Shaping a minibinder against a bacterial ribonuclease HI family protein

The starting design is a helical minibinder of 78 residues that rests its first and third helices against a bacterial protein of the ribonuclease HI family. All structures here are computed, and every statement about binding comes from a prediction of interface quality, not from an experiment.

Target sequence: MRVLKIYLDGASSGNPGEAGYGFLIKDEKDNILAGKSGYIGRTTCNVAEYTALILALQEARKFNPDLVEIYTDSQLIVEQISGRYKVNSRSLKALHQKALSLLSDFTSFTVKRIPRSQNKEADKLATSAIKGHRKKVKGEVRDDPHKRR

Starting binder sequence: QVKLSEKEKEVYVKVVVLVQEGGKAEEVEEIIRELLALSKEVREEIVSKFENLVKNWGDDPFKGKRILKEIIRRVKAN

On the binder's first helix, Tyr12, Val13 and Val16 cover a target helix running through Gln97, Leu100, Ser101 and Ser104. The binder's Lys9 forms a salt bridge with the target's Asp105, and its Gln20 reaches the backbone of Gln80. The third helix lies along the target from Ser104 to Thr110, with the binder's Lys49, Asn52 and Asn56 hydrogen bonding to exposed backbone. Beyond them, the binder's Trp57 meets the target's Ser82, while Asp60 and Phe62 in the following loop meet its Arg84. Each new design is compared with the best so far, the incumbent, whose substitutions carry forward.

The first design puts leucine in place of Ile32 and glutamine in place of Asn56, and is expected to reduce affinity sharply. The binder's Asn56 hydrogen bonded to the target's Ser108 and the backbone of Phe109, whereas Ile32, in the second helix, had no lasting contact. The variant cannot be placed reliably, so either a longer amide or a disturbance within the binder could be responsible.

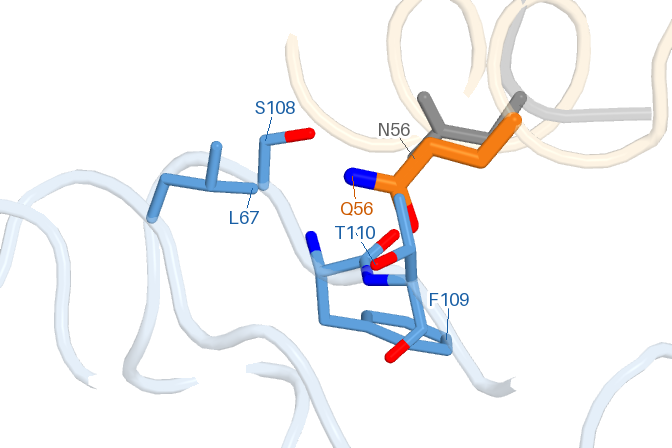
Glutamine in place of Asn56, overlaid on the earlier pose near the target's Ser108, Phe109 and Thr110, with the old side chain gray, the new one orange and target residues blue. Dashes in these pictures mark polar contacts in a single prediction; the text follows the consensus of the predictions, so the two can differ.

With leucine in place of Lys49 and tyrosine in place of Asn56, affinity is expected to fall steeply. Lys49 donated hydrogen bonds to the target backbone at Ser104 and Phe106, which a leucine side chain cannot do, and tyrosine is much bulkier than the amide it replaces. No dependable binding mode emerges to distinguish these effects.

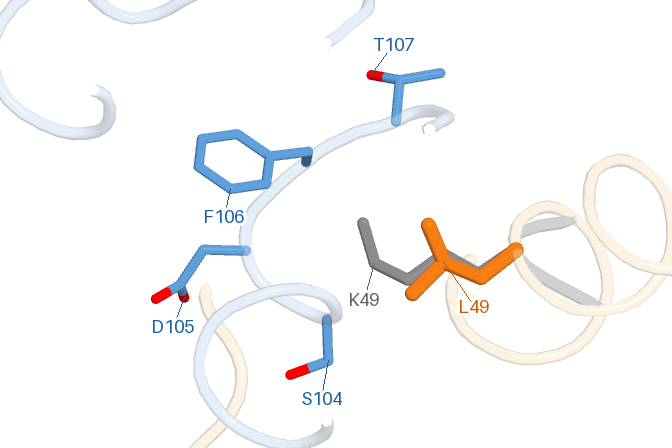
Leucine in place of Lys49, overlaid on the earlier pose beside target residues Ser104 to Thr107.

Arginine in place of Asn52, together with glutamine in place of Asn56, is expected to enhance affinity. Arg52 keeps the hydrogen bond to the backbone of the target's Thr107 and now lies against that residue instead of Ser108. Gln56 keeps the bond to the Phe109 backbone but gives up Ser108 and Thr110. The backbone bonds may therefore be the ones that matter. Glutamine is evidently tolerated in this setting, which casts some suspicion on Leu32 in the first design. This design becomes the incumbent.

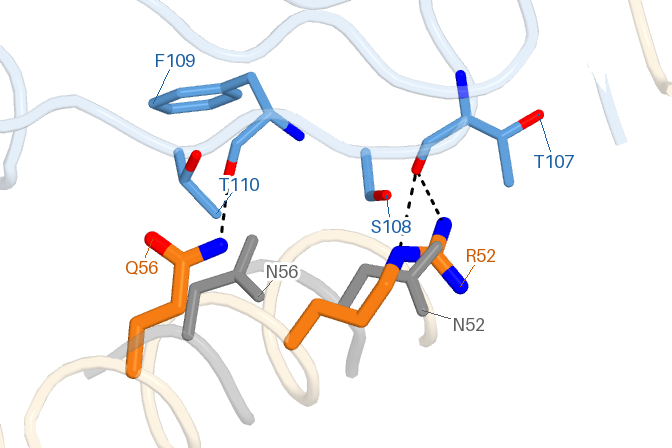
Arginine in place of Asn52 and glutamine in place of Asn56, with target residues Thr107 to Thr110.

Threonine in place of both Lys49 and Trp57 brings a large expected loss of affinity. Trp57 hydrogen bonded to the target's Ser82 backbone and covered Ser82 and Gly83. Threonine is probably too short to do this or to reach the backbone that Lys49 bound, and the position of the binder becomes uncertain.

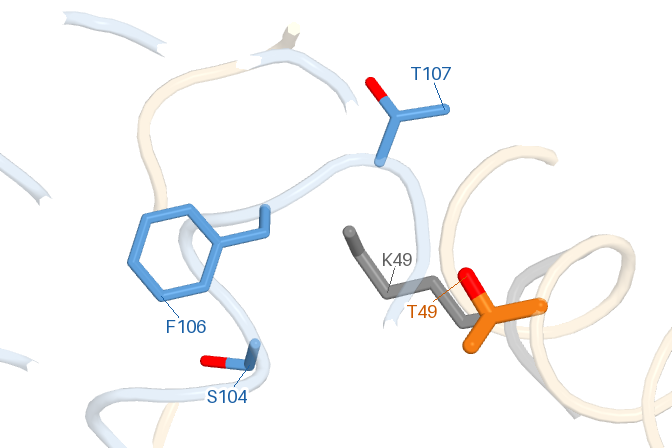
Threonine in place of Lys49, overlaid on the earlier pose near the target's Ser104, Phe106 and Thr107.

Isoleucine in place of Lys3 and tyrosine in place of Gln20 are expected to reduce affinity greatly. Removing Lys3, near the binder's amino terminus, should relieve repulsion from the target's Arg61. In the incumbent, however, Gln20 hydrogen bonds to the target's His96 and the backbone of Gln80 and Tyr85, while resting against Gly83 and Lys86. An amide can both donate and accept in such a niche, and a rigid ring probably fits poorly. The variant has no trustworthy pose.

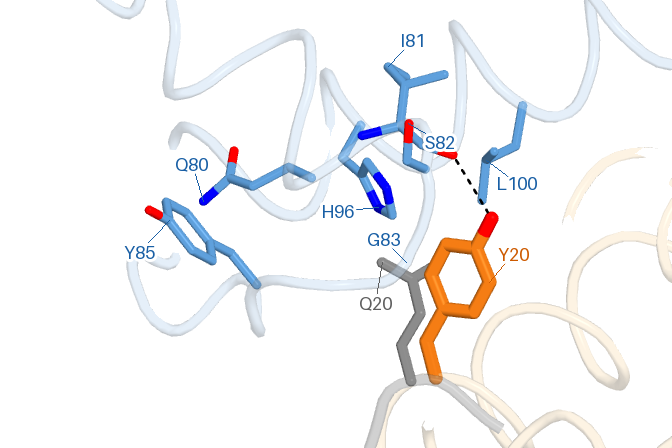
Tyrosine in place of Gln20, among the target's Gln80, Gly83, Tyr85 and His96.

The next design carries proline in place of Gln1 and lysine in place of Val28, and is expected to enhance affinity. Gln1 only grazed the target's Thr107, and proline grazes Thr107 and Asp66. Position 28, in the second helix, makes no persistent contact either way. The binder's Arg52 gains contact with the target's Ser108, but the contacts otherwise leave the improvement unexplained. Both substitutions join the incumbent.

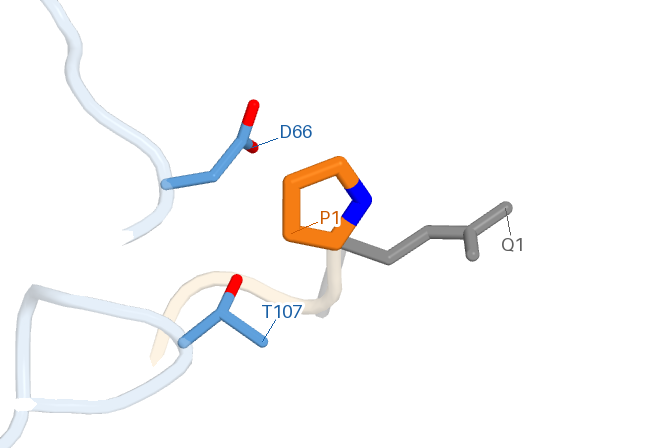
Proline in place of Gln1, near the target's Asp66 and Thr107.

A large drop in affinity is expected from arginine in place of Gln56 and asparagine in place of Asp60. Gln56 bound the target's Phe109 backbone, and Asp60 formed a salt bridge with Arg84. The pair removes a negative charge and adds a positive one near that target arginine, a plausible reason why the complex can no longer be modelled with confidence.

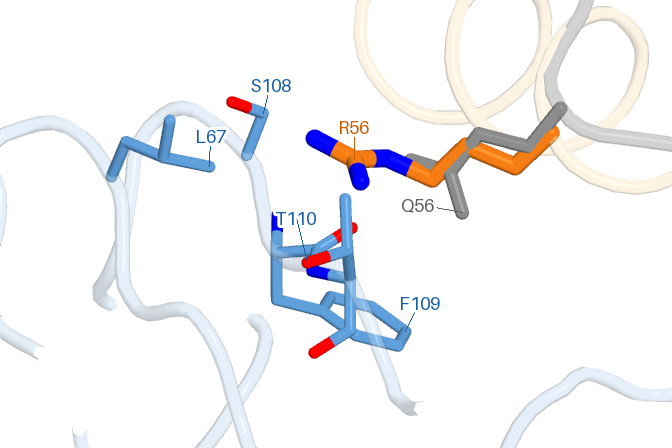
Arginine in place of Gln56, overlaid on the earlier pose beside the target's Ser108, Phe109 and Thr110.

Methionine in place of Val16 and tyrosine in place of Phe62 are expected to reduce affinity. Tyr62 keeps its predecessor's contact with the target's Arg84 and adds a hydrogen bond to the Gly83 backbone. Met16, though larger than valine, makes only slight contact with the target's Leu100. Elsewhere the binder's Gln20 loses Lys86 and its Arg52 loses Ser108. The new bond, it seems, does not make up for looser packing.

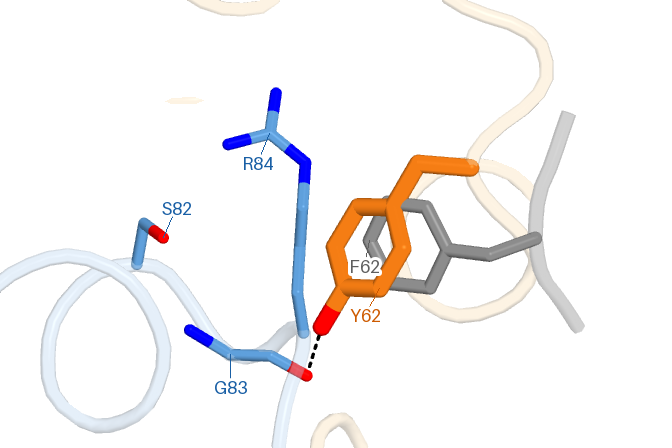
Tyrosine in place of Phe62, beside the target's Ser82, Gly83 and Arg84.

When phenylalanine stands in place of Trp57 and leucine in place of Asp60, the expected reduction in affinity is large. The incumbent's tryptophan spans the target from Ser82 to Arg84. Phenylalanine reaches only Ser82 and, lacking the indole NH, cannot bond to its backbone. Leu60 touches the target's Gly83 but forfeits the salt bridge. The binder's Gln56 also loses its bond to Phe109, suggesting that the damage spreads along the helix.

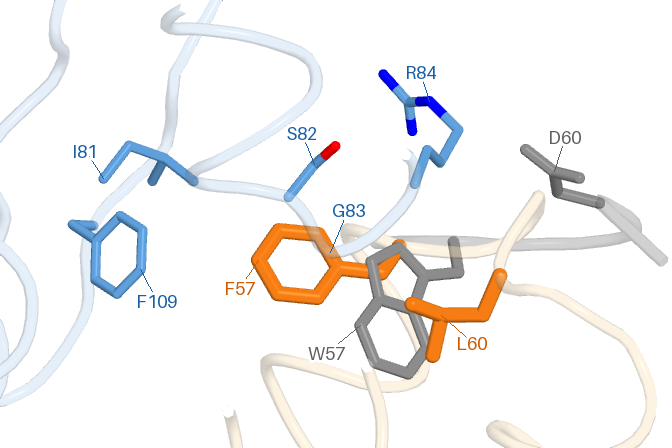
Phenylalanine in place of Trp57 and leucine in place of Asp60, with target residues Ile81 to Arg84 and Phe109.

Phenylalanine in place of Gln20, paired with glutamate in place of Phe62, is expected to reduce affinity severely. Glutamate might seem a natural partner for the target's Arg84, but it removes the ring that lay against that residue. Phenylalanine can make none of the side-chain hydrogen bonds of Gln20. As with the earlier ring at position 20, no reliable arrangement is found.

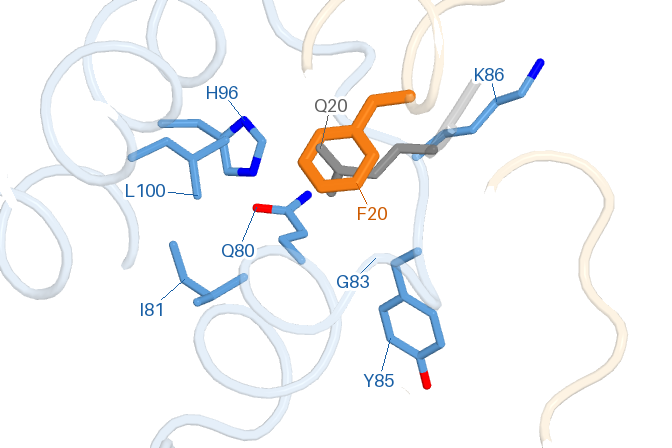
Phenylalanine in place of Gln20, surrounded by the target's Gln80, Gly83, Tyr85, Lys86 and His96.

Another design restores asparagine in place of Arg52 and puts glycine in place of Trp57. Affinity is expected to be much lower. Asn52 still binds the target's Thr107 backbone and adds a hydrogen bond to Ser108, and the binder's Lys49 and Gln56 gain some packing. Gly57, however, merely brushes Arg84 and leaves Ser82 and Gly83 without the indole. That loss is the likelier cause, although the reversion may contribute.

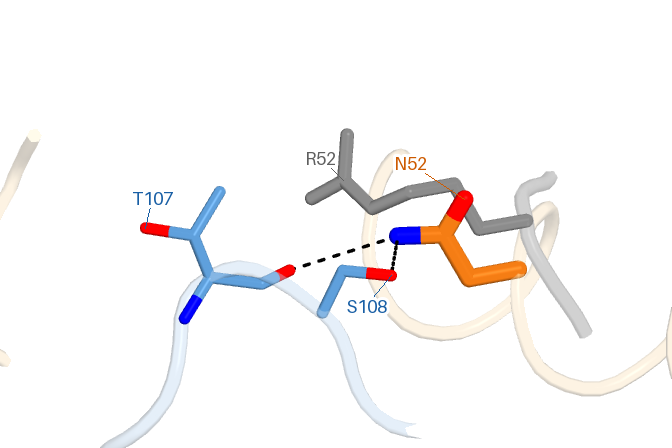
Asparagine in place of Arg52, next to the target's Thr107 and Ser108.

Tyrosine in place of Val13 and tryptophan in place of Glu21 are expected to cost a great deal of affinity. Val13 nestled among the target's Gln97, Leu100 and Ser101, while Glu21 had only marginal contact with Lys86. The variant cannot be positioned with any certainty, perhaps because large rings hold the first helix away from the target.

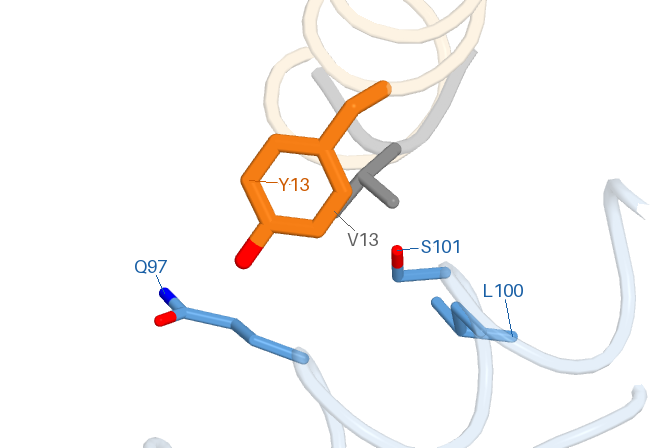
Tyrosine in place of Val13, facing the target's Gln97, Leu100 and Ser101.

For phenylalanine in place of Arg52 and glutamine in place of Asp60, the prediction is a steep reduction in affinity. Phe52 lies against the target's Ser108 and Phe109 but abandons the Thr107 backbone bond that both asparagine and arginine made. Gln60 still hydrogen bonds to the target's Arg84, without the attraction of opposite charges. Both polar contacts may be worth more than their replacements.

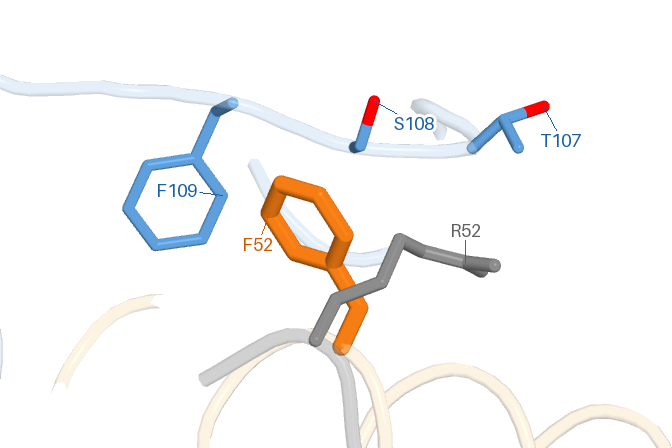
Phenylalanine in place of Arg52, alongside the target's Thr107, Ser108 and Phe109.

Aspartate in place of Lys9, with tyrosine in place of Trp57, is expected to reduce affinity drastically. Reversing the charge at position 9 should ease repulsion from the target's Arg61, but it also turns the salt bridge with Asp105 into a meeting of like charges. Tyrosine holds its donor in a different place from tryptophan and may miss the Ser82 backbone. The pose is too uncertain to confirm either idea.

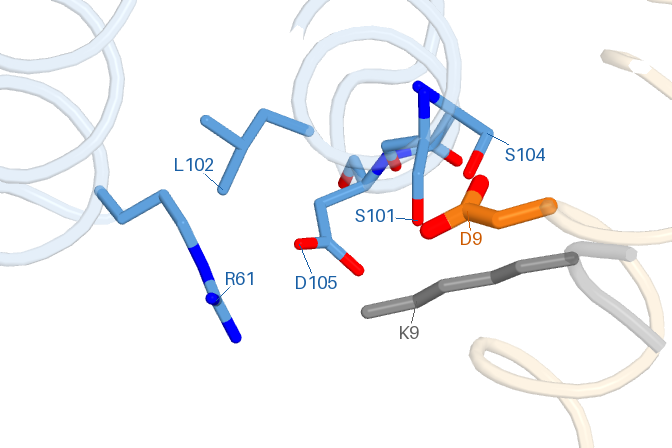
Aspartate in place of Lys9, overlaid on the earlier pose near the target's Arg61 and Asp105.

Glutamate in place of Tyr12 and arginine in place of Lys49 give a design expected to bind far more weakly. Glutamate removes the ring that covered the target's Ser104 and brings negative charge toward Asp105. Arginine preserves the charge of Lys49, but its broader tip may not suit the backbone at Ser104 and Phe106. With no credible complex, the two effects cannot be separated.

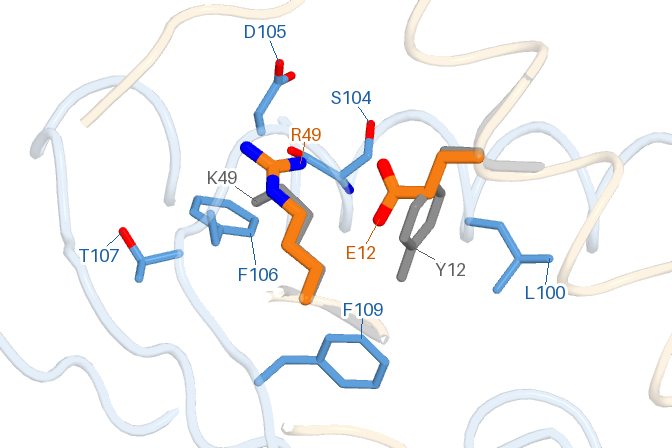
Glutamate in place of Tyr12 and arginine in place of Lys49, overlaid on the earlier pose around target residues Ser104 to Thr107.

Returning glutamine in place of Pro1 and putting methionine in place of Trp57 is expected to reduce affinity greatly. Pro1 hardly met the target, and an earlier incumbent docked with glutamine there. The loss of a well-defined pose therefore points more toward methionine, which offers the target's Ser82 neither a flat ring nor a side-chain donor.

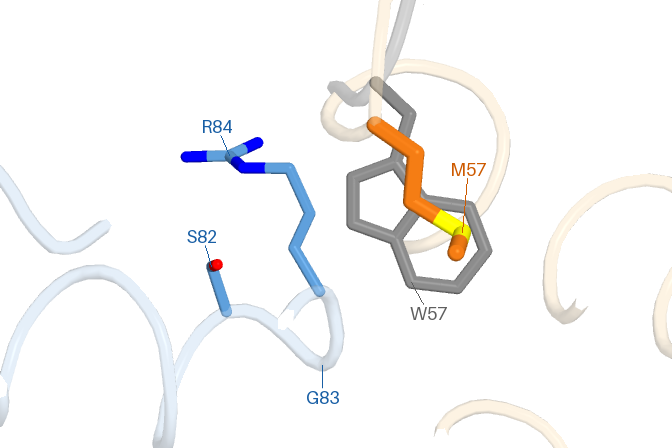
Methionine in place of Trp57, beside the target's Ser82, Gly83 and Arg84.

Lysine in place of Glu26 and arginine in place of Leu53 are expected to enhance affinity. Leu53 only skimmed the target's Ser82 and Phe109 in the incumbent. Arg53 rests against Phe109 and hydrogen bonds to the backbone of Ile81 and Ser82, a good use for a long side chain tipped with donors. The binder's Arg52 lets go of Ser108, and Lys3 no longer sits close to the target's Arg61. Position 26, in the second helix, stays clear of the target, so Arg53 is the likelier source of the gain, though it is not tested alone. This design becomes the incumbent.

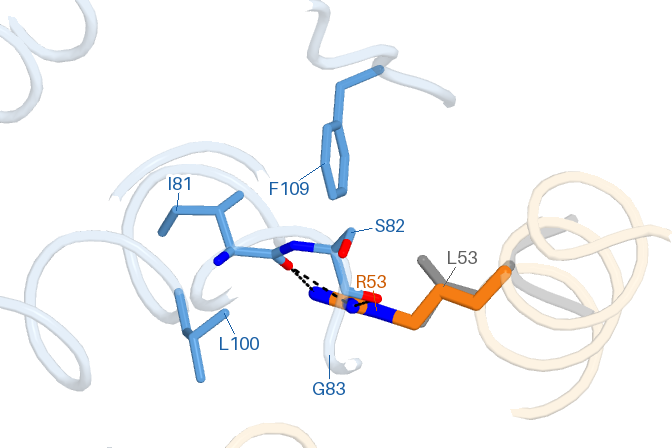
Arginine in place of Leu53, with the target's Ile81, Ser82 and Phe109.

That design is the best overall. It carries Pro1, Lys26, Lys28, Arg52, Arg53 and Gln56, its interface is modelled with confidence, and its expected affinity is far greater than that of the starting design.

Final binder sequence: PVKLSEKEKEVYVKVVVLVQEGGKAKEKEEIIRELLALSKEVREEIVSKFERRVKQWGDDPFKGKRILKEIIRRVKAN

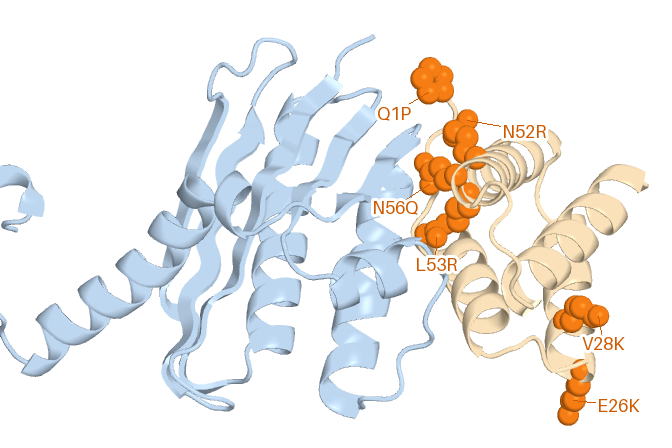
The final complex, with the target pale blue, the binder pale orange and side chains that differ from the start as orange spheres.

The predictions favor a binder that offers hydrogen bonds to this target's exposed backbone. Along the binder's third helix, that means lysine at 49 for Ser104 and Phe106, arginine at 52 for Thr107, arginine at 53 for Ile81 and Ser82, and an amide at 56 for Phe109. Tryptophan at 57 supplies both a donor and a broad surface, and every design that replaces it fares far worse. The target's Arg84 is best met by aspartate at 60 and phenylalanine at 62. On the binder's first helix, the predictions favor lysine at 9 for Asp105, tyrosine at 12 over Ser104, compact valines at 13 and 16 against Leu100, and glutamine at 20 in the polar niche by His96.

They disfavor rings at 13 and 20, acids at 9 and 12, loss of the charge at 60, and hydrophobic replacements for the backbone donors. Because substitutions come in pairs throughout, these preferences are inferences, best supported where several different replacements point the same way.